Side-chain changes in a minibinder for a Sphingobacterium protein

The target is the DNA-directed RNA polymerase subunit alpha C-terminal domain-containing protein from Sphingobacterium.

Target sequence: MKELEIDVFISGKKTRFDLGTMDIDSLYRLSMKLRQLLRDNEFILSHIRDADLWELKGELGSRTINILYKNGISTVAGLLATSYNDIEMMEGMGRKSLGEIRILLTEIGKMEAGR

Starting binder sequence: DKVVIIADIDRGRVEARRNGRVIEILELDEDAPEYAGLSETARELLFISRALTAIARALRDDPETSRKIRILARNFYAFYERAR

Predicted complex (target, then binder):
Amino acid sequence: MKELEIDVFISGKKTRFDLGTMDIDSLYRLSMKLRQLLRDNEFILSHIRDADLWELKGELGSRTINILYKNGISTVAGLLATSYNDIEMMEGMGRKSLGEIRILLTEIGKMEAGR
Amino acid sequence: DKVVIIADIDRGRVEARRNGRVIEILELDEDAPEYAGLSETARELLFISRALTAIARALRDDPETSRKIRILARNFYAFYERAR
């Protein structure tokens, strides 16, 4: 039996994919996951604080980004500098949008701690 | 046979090993003419596509494995075309 593996090293992390049993459709879906991992991970880890919030499309919904923009918050640094109370008081900021922001800030904290 | 592809994105380096022996090493030369004018994203996708193509060619005596790698290379080339 032939074994085929891909080990991806990005931002100091190793991810292993076993391709030996994958059919063509699974390889296509893997390609999509690898593309997303490479771009999202590189973006977050390389320039996280200076990143424009539109570069985080996929982590934050467009509605959430638009609300933050209307309130003068266009970067991750700007978001991190804004109190939770101020974010919660923004017009249109509902439970879903707050949840997206909370998840993002948690992931940023894990990433910075792992440095 | 065991084929391992090691894609080190941080270093811009892709390596293939067959049964522990290195059979291909590709390193990103950001100044190469094929990357001229490309965004960082497009350059990365094209590099991965080209590296996988070279590895598939190095494994042409194992058609099943080579075909899987070529499919990945073609998928990444399509991603590159969309990103450029």

All structures and binding outcomes here are computer predictions, not measurements.

What happens when the starting binder takes D62I, E64Y and I71E together? The calculation strongly disfavors this candidate, and the start remains the current lead. In the lead, binder D62 forms a salt bridge with target K2, E64 grazes that lysine, and I71 rests against target I24 and L27. The candidate cannot be placed reliably on the target. Removing the salt bridge or putting a charge against hydrophobic side chains could be responsible, but the changes are not tested separately.

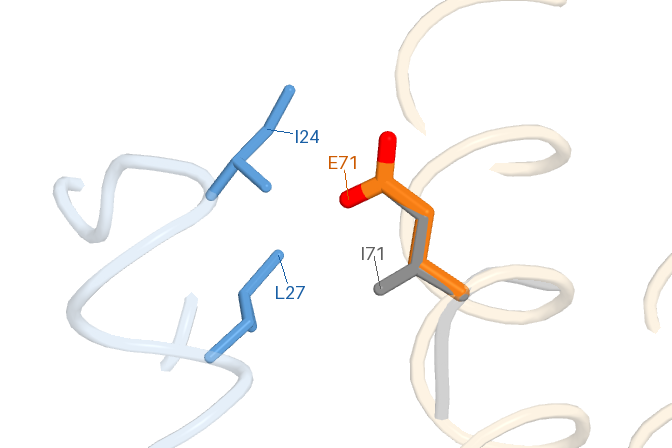
I71E is overlaid on the earlier pose near target I24 and L27, with the old side chain gray, the new one orange and target residues blue. Throughout, dashed lines are the polar contacts of just the one model drawn; the text follows the consensus of the predictions, so the two can differ.

How does the combination of I5F, R67I and N75W fare? It is far inferior by the score and is set aside. Binder I5, in the first strand, makes backbone hydrogen bonds to target E5 and D7 and lies against target I6. In the binder's second helix, R67 meets target I24, while N75 touches target Y28 and hydrogen-bonds to S31. No dependable complex emerges after the changes. The larger aromatic side chains may crowd the interface, though no single change can be blamed.

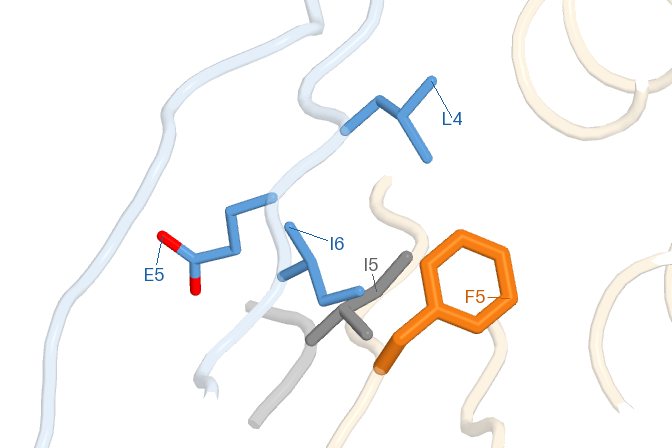
I5F is shown beside target L4, E5 and I6.

What does F79R do in the binder's second helix? It is predicted to be deleterious, so the current lead stands. The phenylalanine lies across target S31, M32 and R35, whereas the arginine version has no trustworthy placement. A plausible reading is that it gives up ring packing and brings a positive charge close to target R35 with nothing added to offset it.

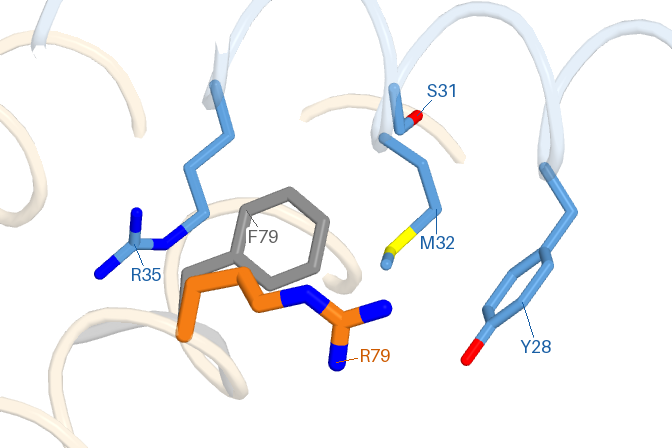
F79R is overlaid on the earlier pose with target Y28, S31, M32 and R35.

And L72Y, in the same helix? The calculation disfavors it. Binder L72 sits against target L27, and with tyrosine there the bound arrangement becomes uncertain. A larger, rigid side chain ending in a hydroxyl probably fits this mostly hydrophobic surface less well. Leucine stays.

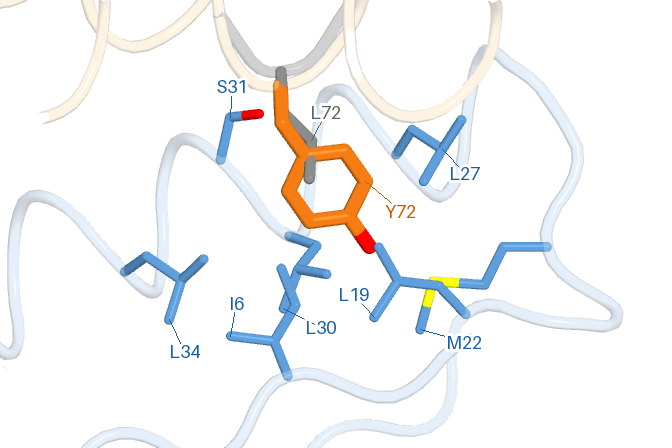
L72Y is overlaid on the earlier pose among target residues including L19, L27, L30 and L34.

What follows from E40L, in the binder's first helix? The change is predicted to be strongly deleterious and is dropped. Binder E40 only brushes target R39, yet the leucine candidate yields no reliable complex. So slight a contact does not explain so large an effect.

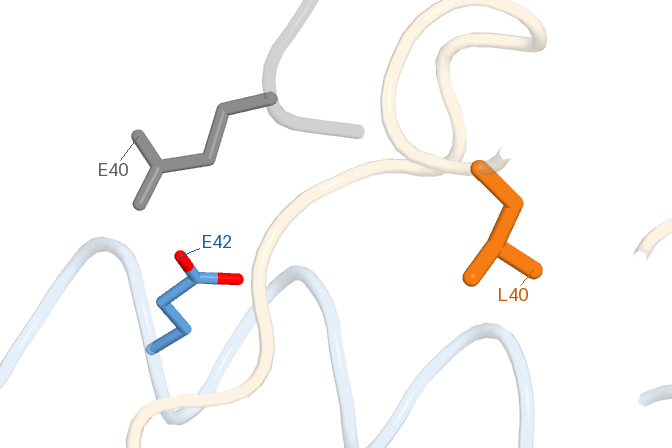
E40L is overlaid on the earlier pose beside target E42.

How does the second helix respond to F76L? This candidate is strongly favored by the calculation and becomes the current lead. Binder F76 contacts target L34 and L38, while L76 contacts S31 and L34. The first helix also engages target E42: binder E40 now lies against it, and T41 hydrogen-bonds to it through both backbone and side chain. Binder L72 loses its contact with target L27. The smaller leucine may let both helices settle more comfortably while keeping this position hydrophobic.

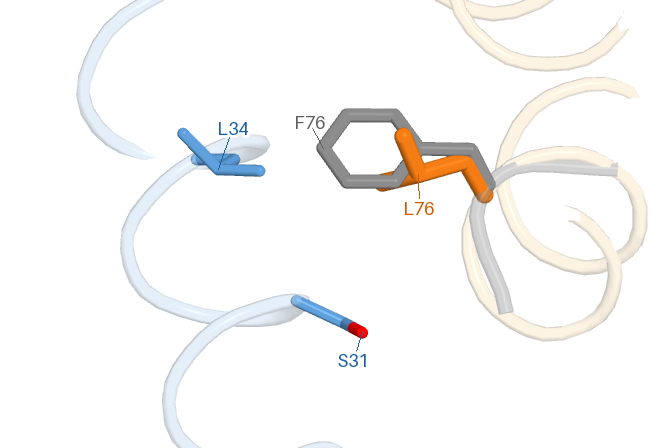
F76L is shown with target S31 and L34, the old binder overlaid on the new pose.

With L76 in place, what is the effect of L45I? The candidate is far inferior by the score, and leucine is retained. Binder L45, in the first helix, presses against target L38, which isoleucine hardly reaches. Binder D8 also loses its contact with target F9, and N75 its hydrogen bond to target S31. Isoleucine has the same size as leucine but branches nearer the backbone, so shape seems to matter here.

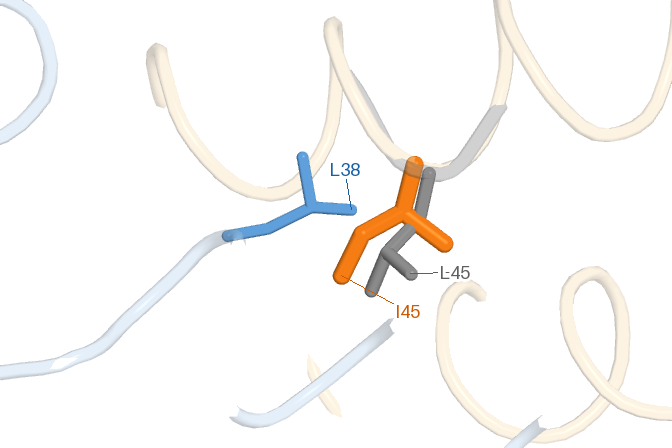
L45I is shown with target L38, the old binder overlaid on the new pose.

What about the opposite exchange, I69L, in the second helix? It is predicted to be neutral, leaving the current lead in place. Either side chain rests on target L4, which suggests that both shapes serve. This candidate also loses the contact from binder D8 to target F9 and the hydrogen bond from binder N75 to target S31, so those losses alone are unlikely to explain the L45I result.

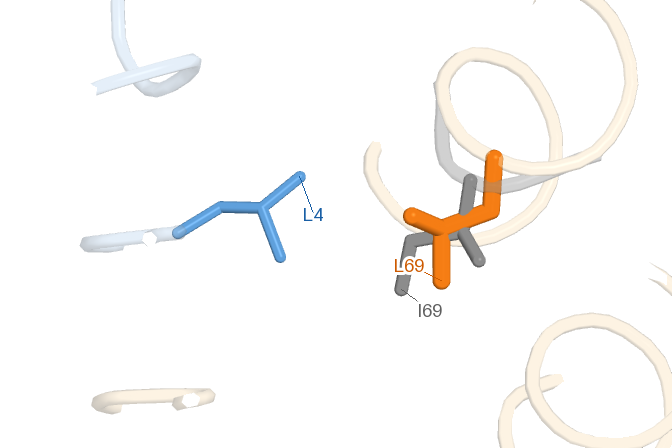
I69L is shown next to target L4.

How do E44N, F79R and R82E perform together? They are predicted to be beneficial, and all three join L76 in the current lead. Binder position 44 touches target L38 before and after. R79 keeps the contacts with target S31, M32 and R35, gives up Y28 and adds a hydrogen bond to S31. At binder position 82, an arginine close to the like-charged target R35 gives way to a glutamate that forms a salt bridge with it. Elsewhere, binder K68 gains a hydrogen bond to the backbone of target M22, and N75 shifts its hydrogen bond from target S31 to the backbone of L27.

F79R alone is disfavored in the starting binder, and R79 still sits near target R35. E82 may offset that repulsion, but N44 and L76 are present too, so the gain cannot be assigned to one change.

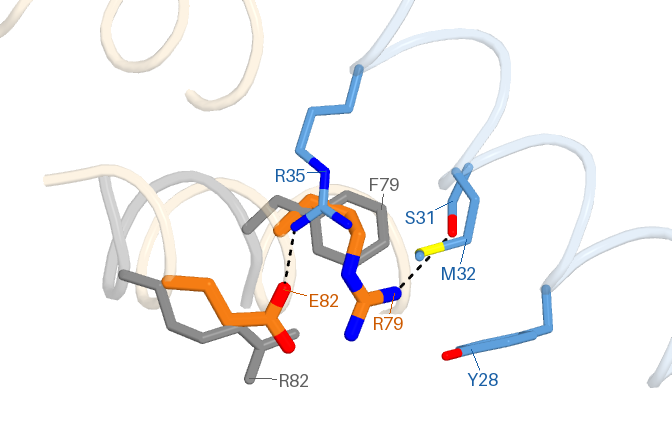
F79R and R82E are shown with target Y28, S31, M32 and R35.

Where does I48V leave the design? It is about level by the score and is not carried forward. In the current lead, I48 of the first helix only skims target L38, and the shorter valine has no lasting contact with the target. There appears to be little packing here to lose.

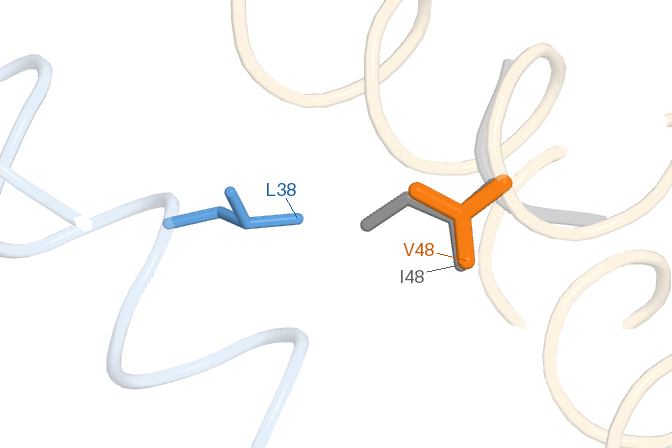
I48V is shown near target L38.

What comes of V3I, in the binder's first strand? The calculation has no clear preference, so valine stays. Both residues make backbone hydrogen bonds with target E3 and E5 and lean on target L4. Neighboring binder V4 picks up a contact with target E5, to no evident advantage. Valine and isoleucine both suit a strand, which probably explains why the pairing is undisturbed.

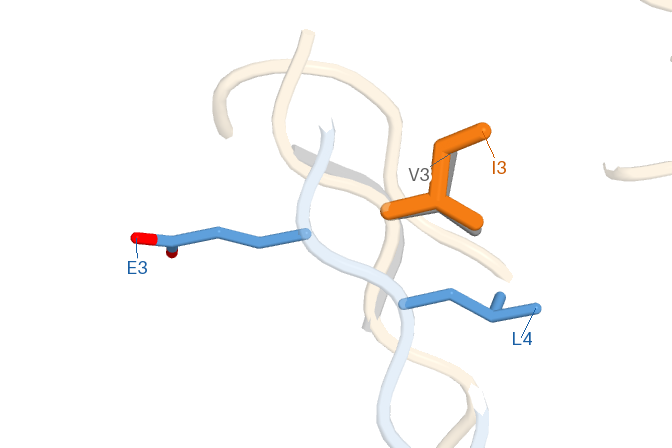
V3I is shown alongside target E3 and L4.

How does the loop change E30A turn out? It is predicted to be neutral and is not adopted. Binder E30 has only a glancing contact with target R115, and alanine makes no steady contact. Opposite charges can attract, but this pair seems too loosely associated to contribute much.

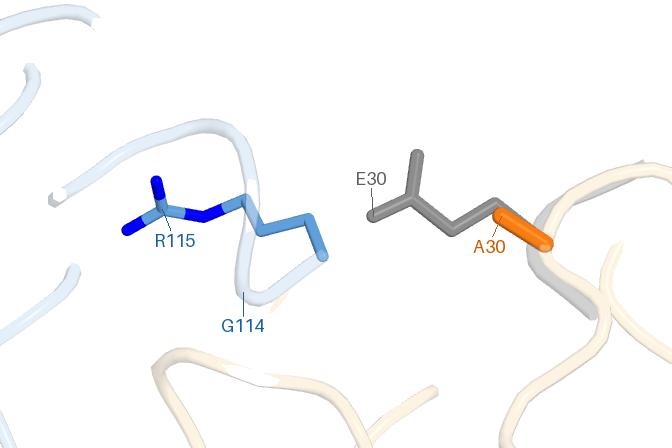
E30A is shown near target G114 and R115.

What does the calculation make of K68R, in the second helix? It neither favors nor disfavors the change, and lysine remains. Binder K68 hydrogen-bonds to the backbone of target L19, G20 and M22 and lies against L27. Arginine preserves those bonds while resting on G20 instead. Either positive group appears able to serve these backbone carbonyls.

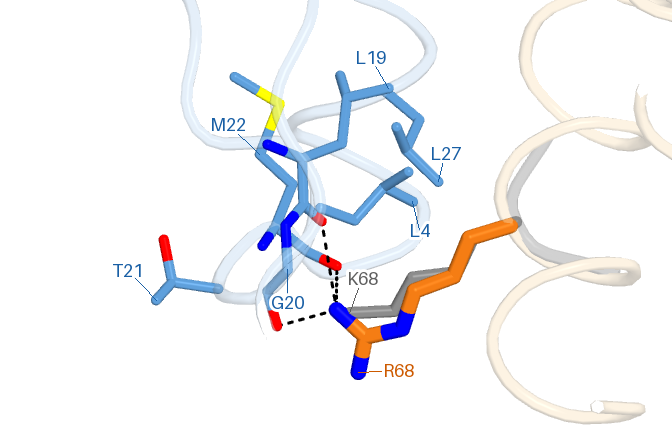
K68R is shown among target residues including L19, G20, M22 and L27.

And K68I, at the same position? This candidate is roughly equal to the current lead by the score, so K68 stays. Isoleucine cannot make the lysine's hydrogen bonds, and instead nestles against target L4, L19 and L27. The added hydrophobic contact may make up for the lost polar bonds, giving this position more than one workable chemistry.

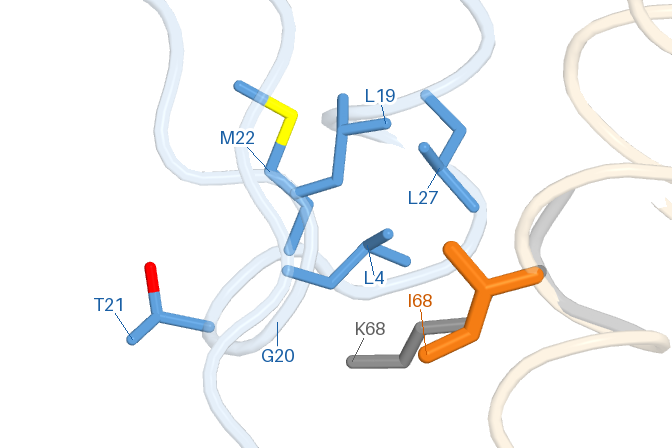
K68I is shown among target residues including L4, L19, M22 and L27.

What is the result of N75M? The change is predicted to be neutral, and the current lead is kept. Binder N75 hydrogen-bonds to the backbone of target L27, whereas methionine lies along L27 and Y28. Binder T41 and K68 gain some packing, and L72 loses touch with target S31. As at position 68, the exchange of polar bonding for packing seems to come out even.

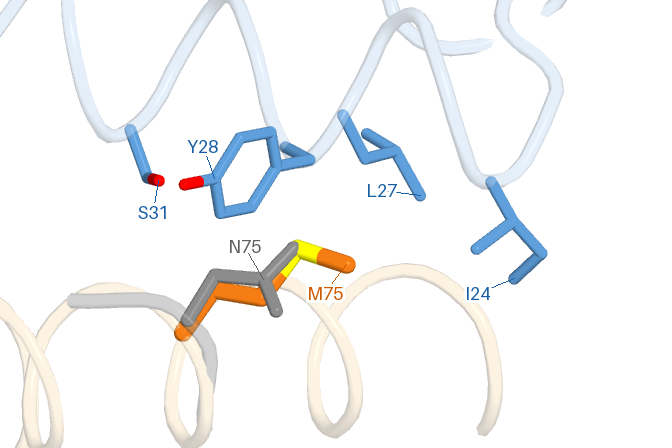
N75M is shown with target I24, L27, Y28 and S31.

How does the first strand respond to I5N? The calculation strongly disfavors the change, and isoleucine is retained. Binder I5 pairs through its backbone with target E5 and D7 and sets its side chain against target I6. With asparagine, no convincing bound arrangement is found. Asparagine is polar and less inclined to form a strand, so it may undermine both the packing and the pairing.

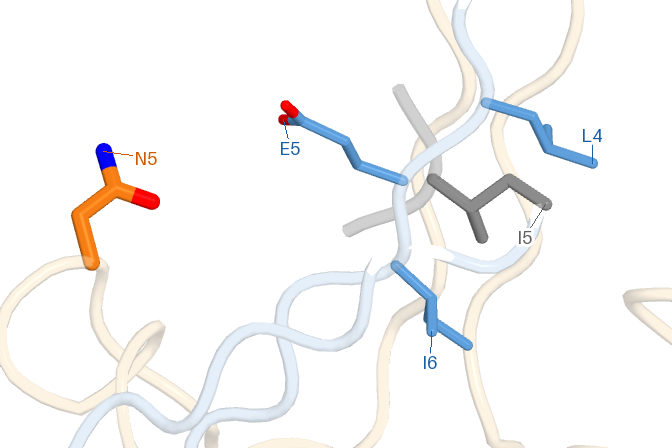
I5N is overlaid on the earlier pose with target L4, E5 and I6.

What happens when V4R, A7I and R79H are combined? Together they are predicted to be neutral, and none is kept. Binder V4 hardly meets target E5 and D7, while R4 forms a salt bridge with D7 but approaches the positive target residues K14 and R16. Binder I7 keeps its backbone pairing and adds contact with target I6 and V8. H79 keeps the hydrogen bond to target S31, trades M32 for Y28, and hydrogen-bonds to R35 in place of a like-charge encounter. Elsewhere, binder K68 loses its bond to target M22. Gains and losses may cancel, or each may simply be small.

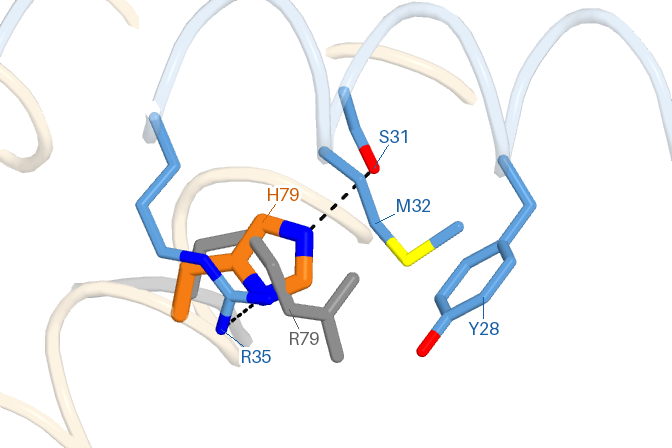
R79H is shown with target Y28, S31, M32 and R35.

What does A7I do by itself? It is neither superior nor inferior by the score, so alanine stays. Both residues hydrogen-bond through the backbone to target D7 and F9. Isoleucine also reaches target I6 and V8, while binder L72 loses its contact with target L19. Extra side-chain contact along an already paired strand need not improve predicted binding.

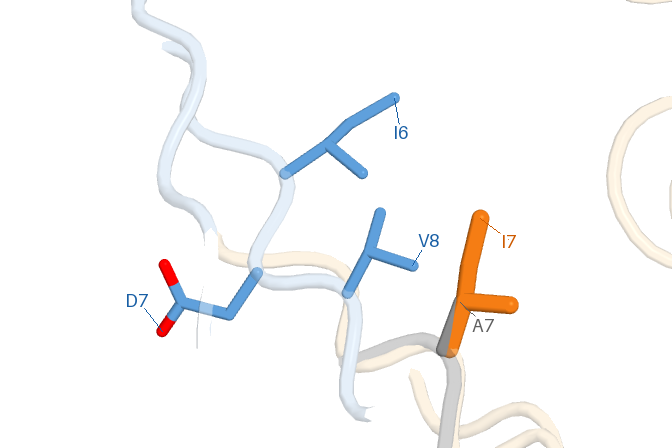
A7I is shown beside target I6, D7 and V8.

The best design overall carries E44N, F76L, F79R and R82E. It is far superior to the start by the score, and its interface is predicted with confidence.

Final binder sequence: DKVVIIADIDRGRVEARRNGRVIEILELDEDAPEYAGLSETARNLLFISRALTAIARALRDDPETSRKIRILARNLYARYEEAR

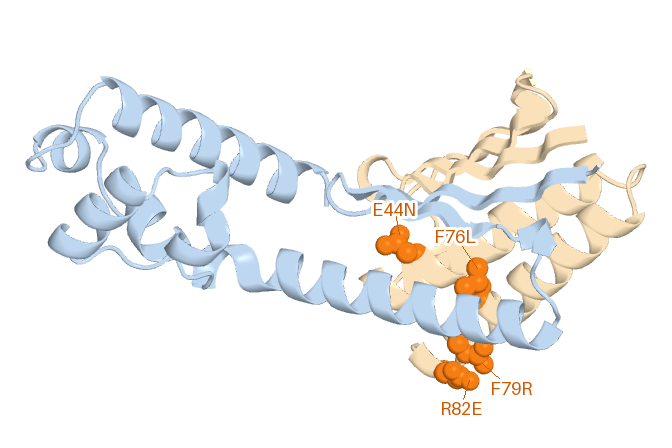
The whole final complex shows the target in pale blue and the binder in pale orange, with side chains that differ from the start as orange spheres.

The predictions favor a binder that pairs a strand with the target's strand and lays two helices against the adjoining surface. Binder positions 1, 3, 5, 7 and 9 supply backbone hydrogen bonds along target E3 to F9. Position 5 appears to need a hydrophobic, strand-forming residue such as isoleucine, while enlarging positions 3 or 7 to isoleucine brings no predicted gain.

In the helices, the calculation prefers leucine at binder position 45 against target L38, at 72 against target L19, L30 and S31, and at 76 against target S31 and L34. Leucine in place of phenylalanine at 76 is the only gain traced to a single change. Binder E40 and T41 meet target E42 in the best design, where E40 also forms a salt bridge with target R115. Near target R35, binder R79 is favored as part of a set with E82 and N44. Positions 68 and 75 accept either the hydrogen-bonding or the aliphatic side chains tried there.

The predictions argue against asparagine at binder position 5, leucine at 40, isoleucine at 45, the bulky aromatics tried at 72 and 76, and arginine at 79 introduced alone into the starting binder. More tentatively, because these positions change only in combination, they favor keeping binder D62 paired with target K2 and a hydrophobic residue at 71 against target L27.